Researcher: Which surface of the target is the binder meant to cover?

Modeller: Mostly strands, with neighbouring loops and part of a helix, on a bacterial protein related to translation initiation factor SUI1. Every structure and binding effect here is computed, not measured.

Researcher: The target sequence is: MSKIVYSTDPALQKRCPRCKELEVSCTCAKAARVVEPPTVAKLRLEKSGRGGKTVTVIFDLPNDPAWLAELAGKLKKGCGVGGSAGEGRVEIQGDQREKLRELLPKLGFKTVKG

The starting minibinder, 65 residues long, is: NNYKEEMYRMAAMIYLSLMRIKKYLKENGLLSEDIKIELDNAMSDVLMDFEDEEIEEIMKLVEEQ

Folding the sequences together gives this model.
């Protein structure tokens, strides 16, 4: 039997009573959500994937996808390189520790470790 | 107190040893990117859980060598 994947996930069909968007697309929780920003940024270097390229990782961040994506966007723009966010981390291409030590205090971090 | 100063001395000794290894490898063209990353992370890990004031004391001990 061939499997044509056809999503029938009930969450995709429900709508938020407030904003009328599908619940999976609803932004009401994001708009009301308050993430307490951390004051300490922790840096490590890692090798990315099989190519072995260096990335700078900011870790132990709040695991909130919207907050992480916003931080990642600011840091990618400030460093002029690519990067990603997820699972309480932001990854920036290259060894960007010197730039991040300058940028992160301007974004509200009191201390940068690493 | 003696226990805290012993912790700072141990942290400084570890940090200094890693720093000297890194310098030796770099000066001899042996510091690959993989080794550099491991050493930089290890040096950061030594200090990661100390408060800023404690790190200042540890780094004074490193500089005294």

I'm tempted to drop the binder mutation methionine 48 to leucine, in a loop. Would I miss a better binder?

Modeller: No, predicted binding declines. Neither the start, our working design, nor this mutant can be placed reliably on the target, so there are no contacts to compare.

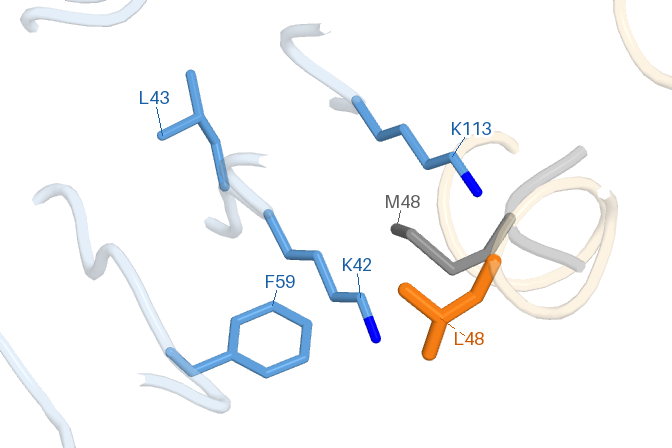
Methionine 48 to leucine, old side chain gray and new orange, with target Lys42, Leu43, Phe59 and Lys113 in blue. These views use one predicted model apiece and draw its polar contacts as dashes; a bond that most other predictions lack is treated as absent in the text.

Researcher: Is methionine 48 to tryptophan expected to enhance or reduce affinity?

Modeller: Expected to reduce it. The placement stays uncertain, so I can't blame the bulky ring.

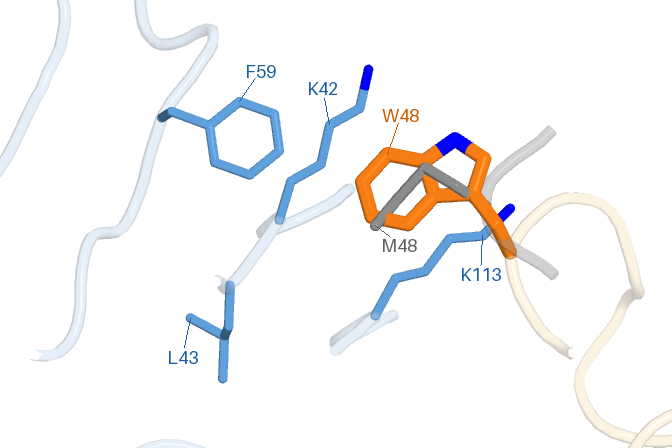
Methionine 48 to tryptophan, with target Lys42, Phe59 and Lys113.

Researcher: Is isoleucine 37 to lysine, in the binder's second helix, an improvement or a regression?

Modeller: A predicted regression. A charge replaces a hydrophobic group, but no dependable contacts explain the result.

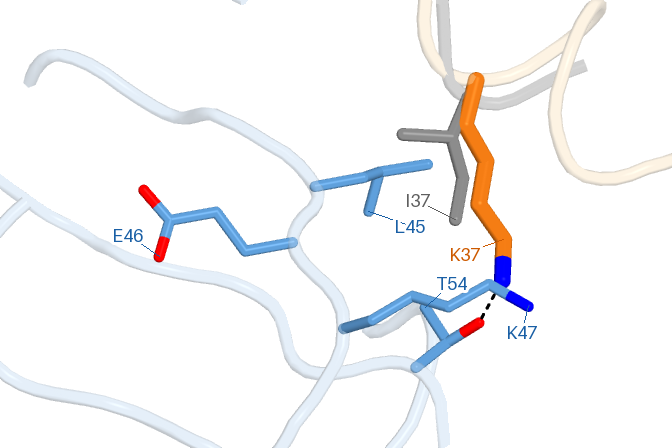
Isoleucine 37 to lysine, with target Leu45 and Lys47.

Researcher: Would I lose anything by skipping aspartate 40 to asparagine, in that helix, with phenylalanine 50 to histidine, in the loop?

Modeller: No, computed binding falls. The mutant has no settled position, and the two effects can't be separated.

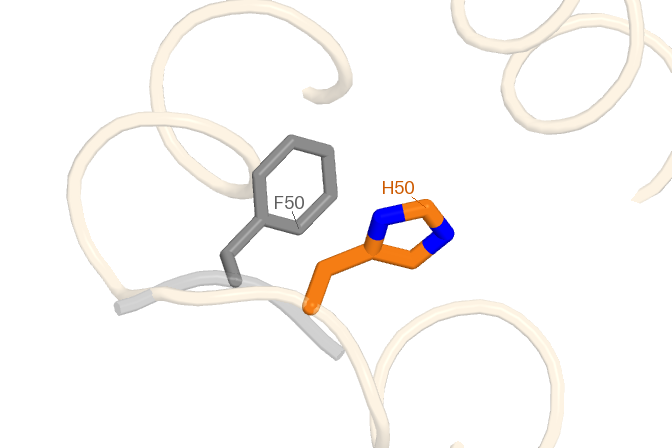
Phenylalanine 50 to histidine, with no target residue close enough to draw.

Researcher: Should aspartate 40 to glycine with methionine 48 to alanine raise or lower affinity?

Modeller: The prediction is lower. Both trim side chains away, but the docking is too doubtful to suggest a cause.

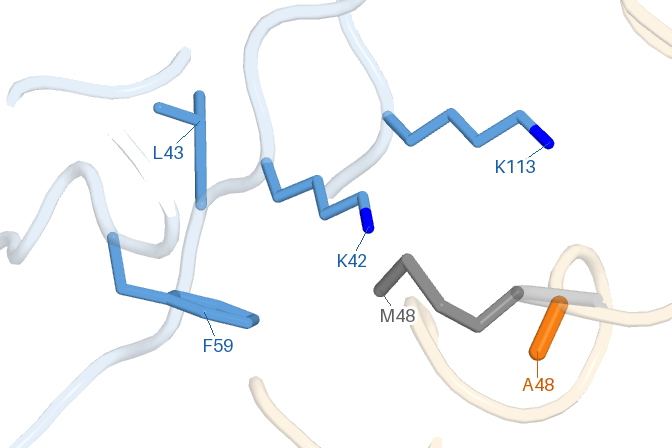
Methionine 48 to alanine, with target Lys42, Phe59 and Lys113.

Researcher: Is isoleucine 37 to histidine a step forward or back?

Modeller: Back, as modelled. Like lysine, histidine is more polar than isoleucine, though again no clear interface emerges.

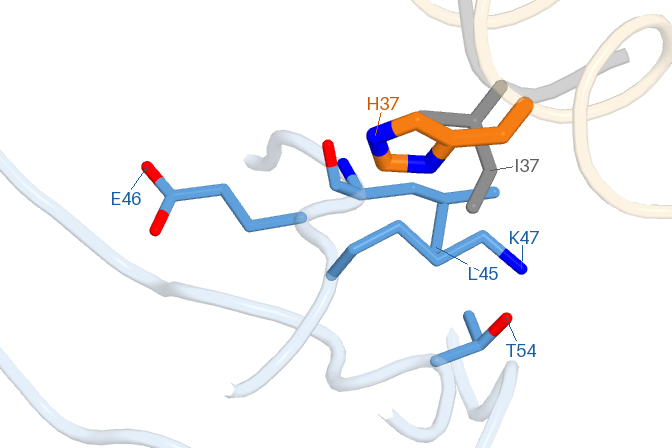
Isoleucine 37 to histidine, with target Leu45 and Lys47.

Researcher: Can I leave out lysine 36 to tyrosine with isoleucine 37 to glutamine, neighbours in the second helix?

Modeller: Yes, binding is expected to weaken. Where this mutant sits is unresolved, and so is the reason.

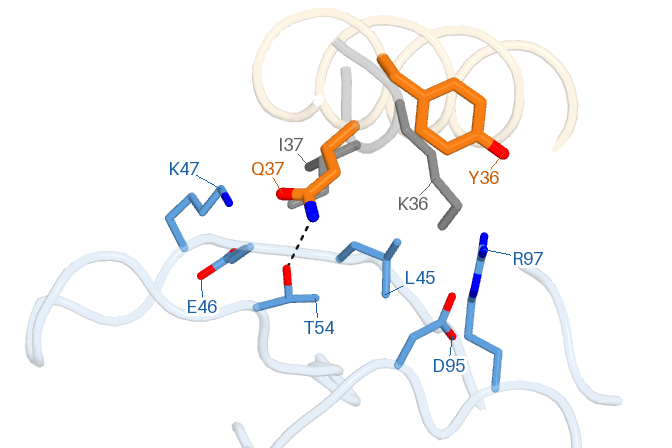
Lysine 36 to tyrosine and isoleucine 37 to glutamine, with target Leu45, Lys47 and Arg97.

Researcher: Is lysine 36 to methionine with serine 44 to threonine, along the same helix, enhancing or reducing?

Modeller: Expected to be enhancing, and this becomes the working design. The binder now takes a definite position, with Met36 against target Leu45 and Thr44 against target Gly114. Methionine may offer a hydrophobic partner while removing a positive charge near target Arg97, but neither mutation can be credited alone.

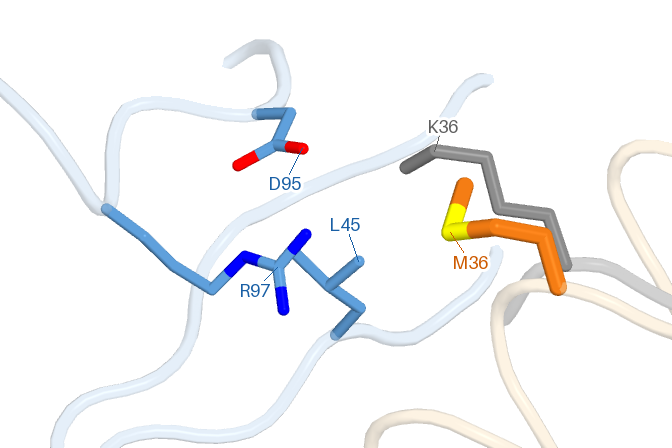
Lysine 36 to methionine, with target Leu45, Asp95 and Arg97.

Researcher: Binder Leu47, at that helix's end, only grazes target Lys113. Is leucine 47 to tyrosine an improvement or a regression?

Modeller: A large predicted improvement, carried forward. Tyr47 lies against target Lys113 and hydrogen-bonds to the backbone of target Gly114. The ring probably gives lysine's hydrocarbon stem a broader surface, while the hydrogen bond fixes its position.

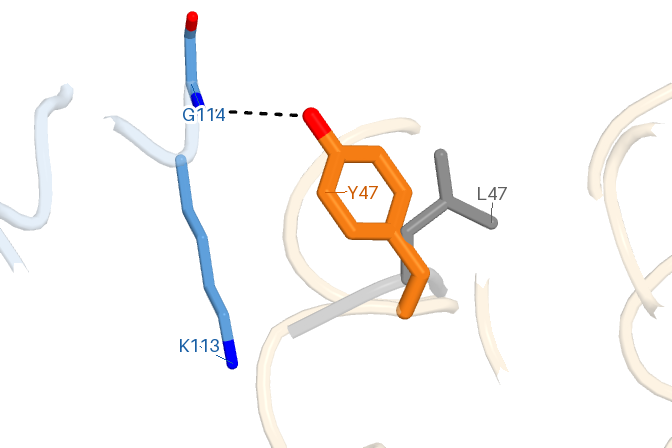
Leucine 47 to tyrosine, with target Lys113 and Gly114.

Researcher: Binder Met48 nestles among target Lys42, Phe59 and Lys113, its backbone hydrogen-bonding to the last. Would dropping methionine 48 to glutamine cost me a better binder?

Modeller: No, predicted binding falls sharply. Gln48 keeps those contacts and adds hydrogen bonds to the target backbone at Leu43 and Lys113, while binder Asp49 gains a salt bridge to target Lys42. Those gains may not repay stripping water from an amide in a largely nonpolar niche.

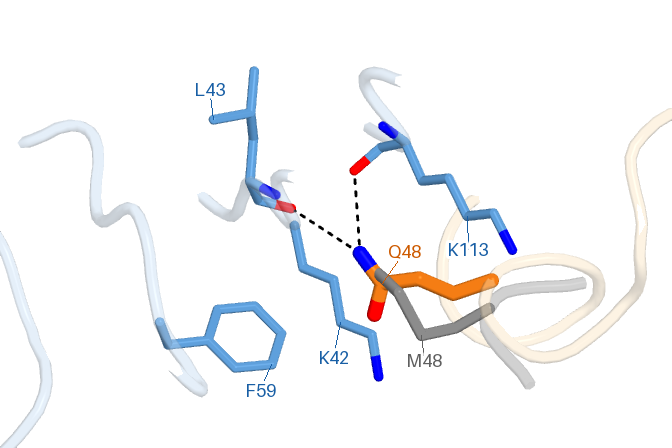
Methionine 48 to glutamine, with target Lys42, Leu43, Phe59 and Lys113.

Researcher: Asn41, in the binder's second helix, touches target Arg44 and hydrogen-bonds to the backbone of target Leu45. Should asparagine 41 to leucine strengthen or weaken binding?

Modeller: It is expected to weaken it greatly, and the binder loses its defined position. Leucine is similar in size but its side chain cannot hydrogen-bond, which suggests the amide is an anchor.

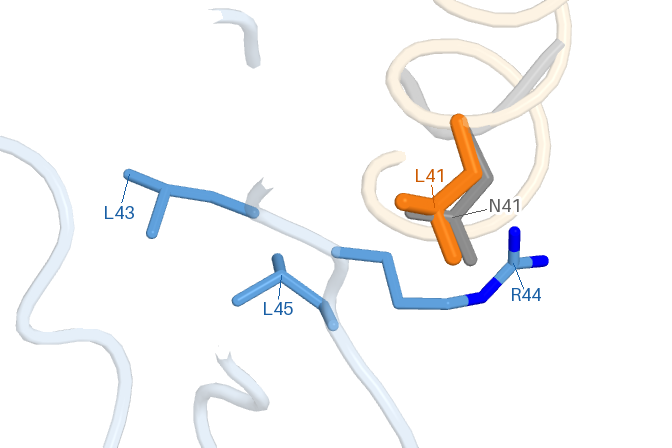
Asparagine 41 to leucine, overlaid on the working design's pose, with target Leu43, Arg44 and Leu45.

Researcher: Binder Thr44 rests on target Gly114. Is threonine 44 to isoleucine a gain or a setback?

Modeller: A large computed setback. Ile44 still meets that glycine, but binder Tyr47 loses its packing against target Lys113. The extra bulk may displace this nearby contact.

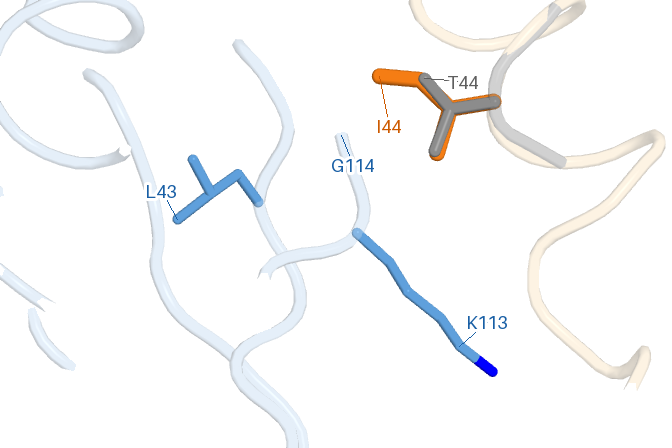
Threonine 44 to isoleucine, with target Leu43, Lys113 and Gly114.

Researcher: I might skip methionine 48 to proline, in the niche by target Phe59. Would I miss anything?

Modeller: No, modelled binding is far worse, with no trustworthy placement. Proline restricts the backbone and lacks an amide hydrogen, so it could disrupt both the loop's packing and its hydrogen bond to target Lys113.

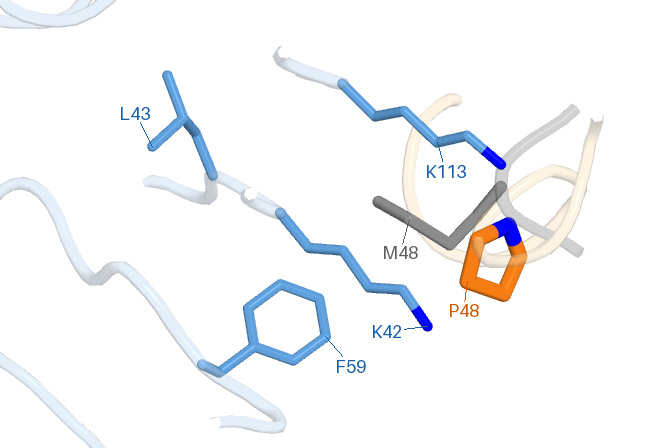
Methionine 48 to proline, with target Lys42, Phe59 and Lys113.

Researcher: Binder Asn41 and Tyr47 both hydrogen-bond to target backbone. Is asparagine 41 to phenylalanine with tyrosine 47 to leucine enhancing or reducing?

Modeller: Expected to be strongly reducing, and the docking becomes uncertain. Neither new side chain can make those bonds. Both losses plausibly matter, though their shares are unknown.

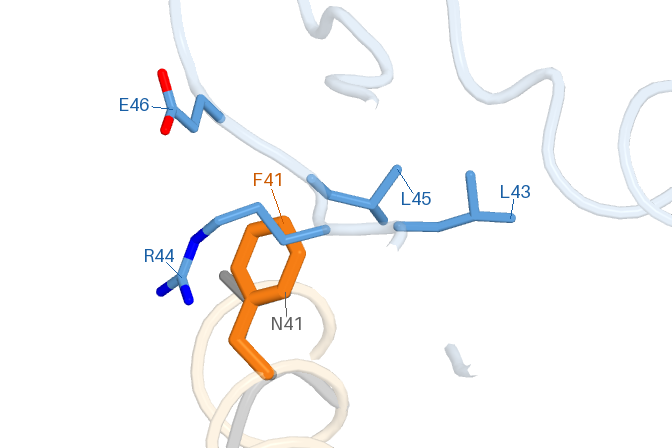
Asparagine 41 to phenylalanine, overlaid on the working design's pose, with target Arg44 and Leu45.

Researcher: Glu33, early in the binder's second helix, lies against target Lys47, forms a salt bridge with it and hydrogen-bonds to target Thr54. Is glutamate 33 to lysine an improvement or a regression?

Modeller: A predicted regression. Lys33 merely brushes target Thr54, although binder Asp34 now leans on target Lys47. Reversing the charge likely trades attraction for repulsion.

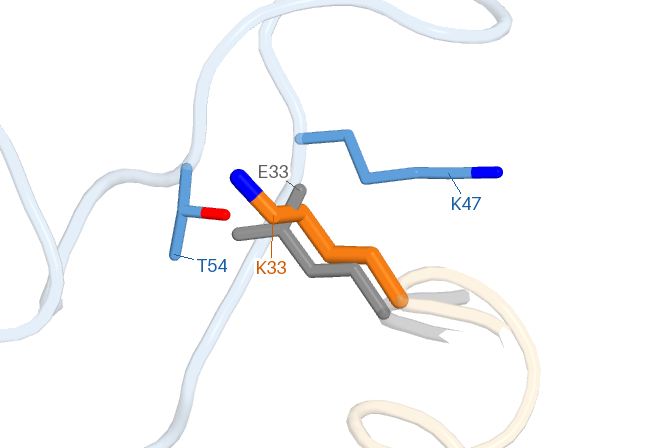
Glutamate 33 to lysine, with target Lys47 and Thr54.

Researcher: With binder Met48 now against target Lys42, Phe59 and Lys113, methionine 48 to leucine comes up again. Would dropping it mean missing a better binder?

Modeller: Yes, keep it; predicted binding improves, and it joins the working design. Leu48 has the same partners and backbone hydrogen bond, so contacts alone don't explain the gain. Leucine is less flexible and may fit at lower cost, an advantage that perhaps appears only once the binder is seated.

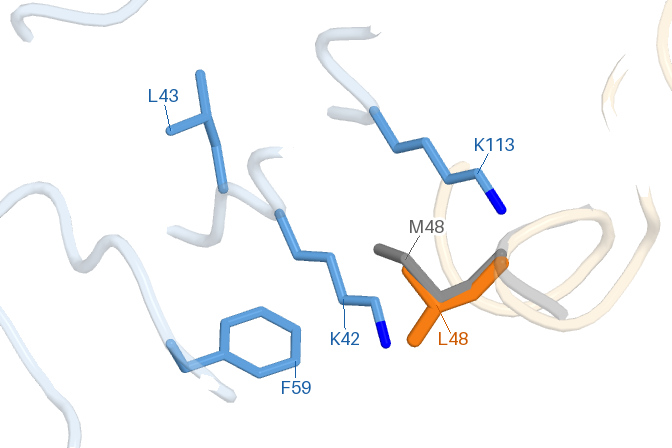
Methionine 48 to leucine, with target Lys42, Phe59 and Lys113.

Researcher: Back at the contact with target Gly114, should threonine 44 to asparagine raise or lower affinity?

Modeller: It is computed to lower it steeply. Asn44 keeps that contact and hydrogen-bonds to the target backbone at Leu43 and Gly114, but binder Asp40 and Ile55 stop packing against target Arg97 and Lys113, respectively. As with isoleucine, a larger residue seems to unsettle other contacts.

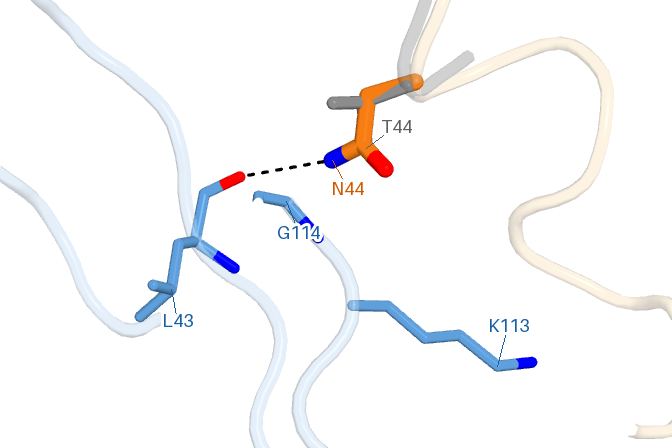
Threonine 44 to asparagine, with target Leu43, Lys113 and Gly114.

Researcher: Binder Leu48 sits among target Lys42, Phe59 and Lys113. Is leucine 48 to phenylalanine an improvement or a regression?

Modeller: A large predicted regression. Phe48 retains those partners and the backbone hydrogen bond, but binder Asp40 loses its packing with target Arg97. The rigid ring may be too big, shifting the helix.

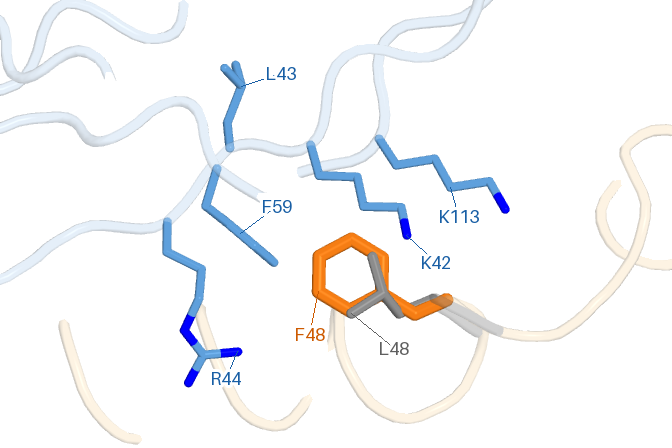
Leucine 48 to phenylalanine, with target Lys42, Phe59 and Lys113.

Researcher: Which design comes out best overall?

Modeller: The one combining lysine 36 to methionine, serine 44 to threonine, leucine 47 to tyrosine and methionine 48 to leucine. It is predicted to bind far better than the start, with a confidently modelled interface.

Its sequence is: NNYKEEMYRMAAMIYLSLMRIKKYLKENGLLSEDIMIELDNAMTDVYLDFEDEEIEEIMKLVEEQ

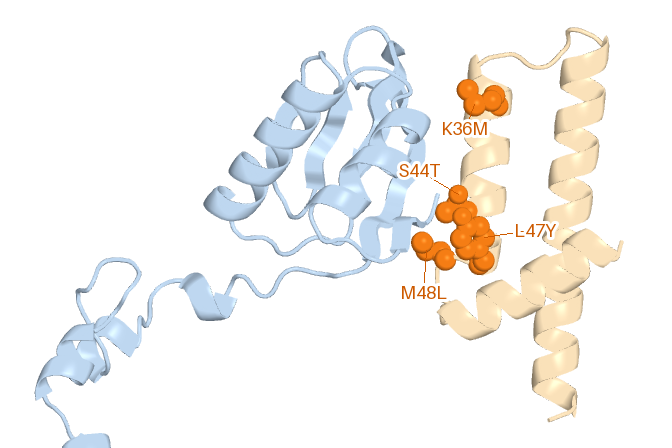
The final complex, target pale blue and binder pale orange, with side chains that differ from the start as orange spheres.

Researcher: So what does this target want from a binder?

Modeller: The predictions favor a helix and loop that answer its positive charges and reach its backbone. Binder Glu33 and Asp34 pair with target Lys47, binder Asp40 with target Arg97, and binder Asp45 with target Arg44. The binder's hydrophobic Met36 and Ile37 cover target Leu45, while its Asn41 amide and Tyr47 hydrogen-bond to target backbone. Target Lys113 is a hub, meeting binder Tyr47, Leu48, Ile55 and the Phe50 backbone, and binder Asp52 holds target Thr111 nearby.

They also favor compact threonine at binder position 44 and a medium, aliphatic side chain at 48. They disfavor a positive charge at 33, hydrophobic replacements at 41, larger residues at 44, and glutamine, proline or an aromatic ring at 48. Extra hydrogen bonds bring no predicted gain at 44 or 48, where fit appears to matter more.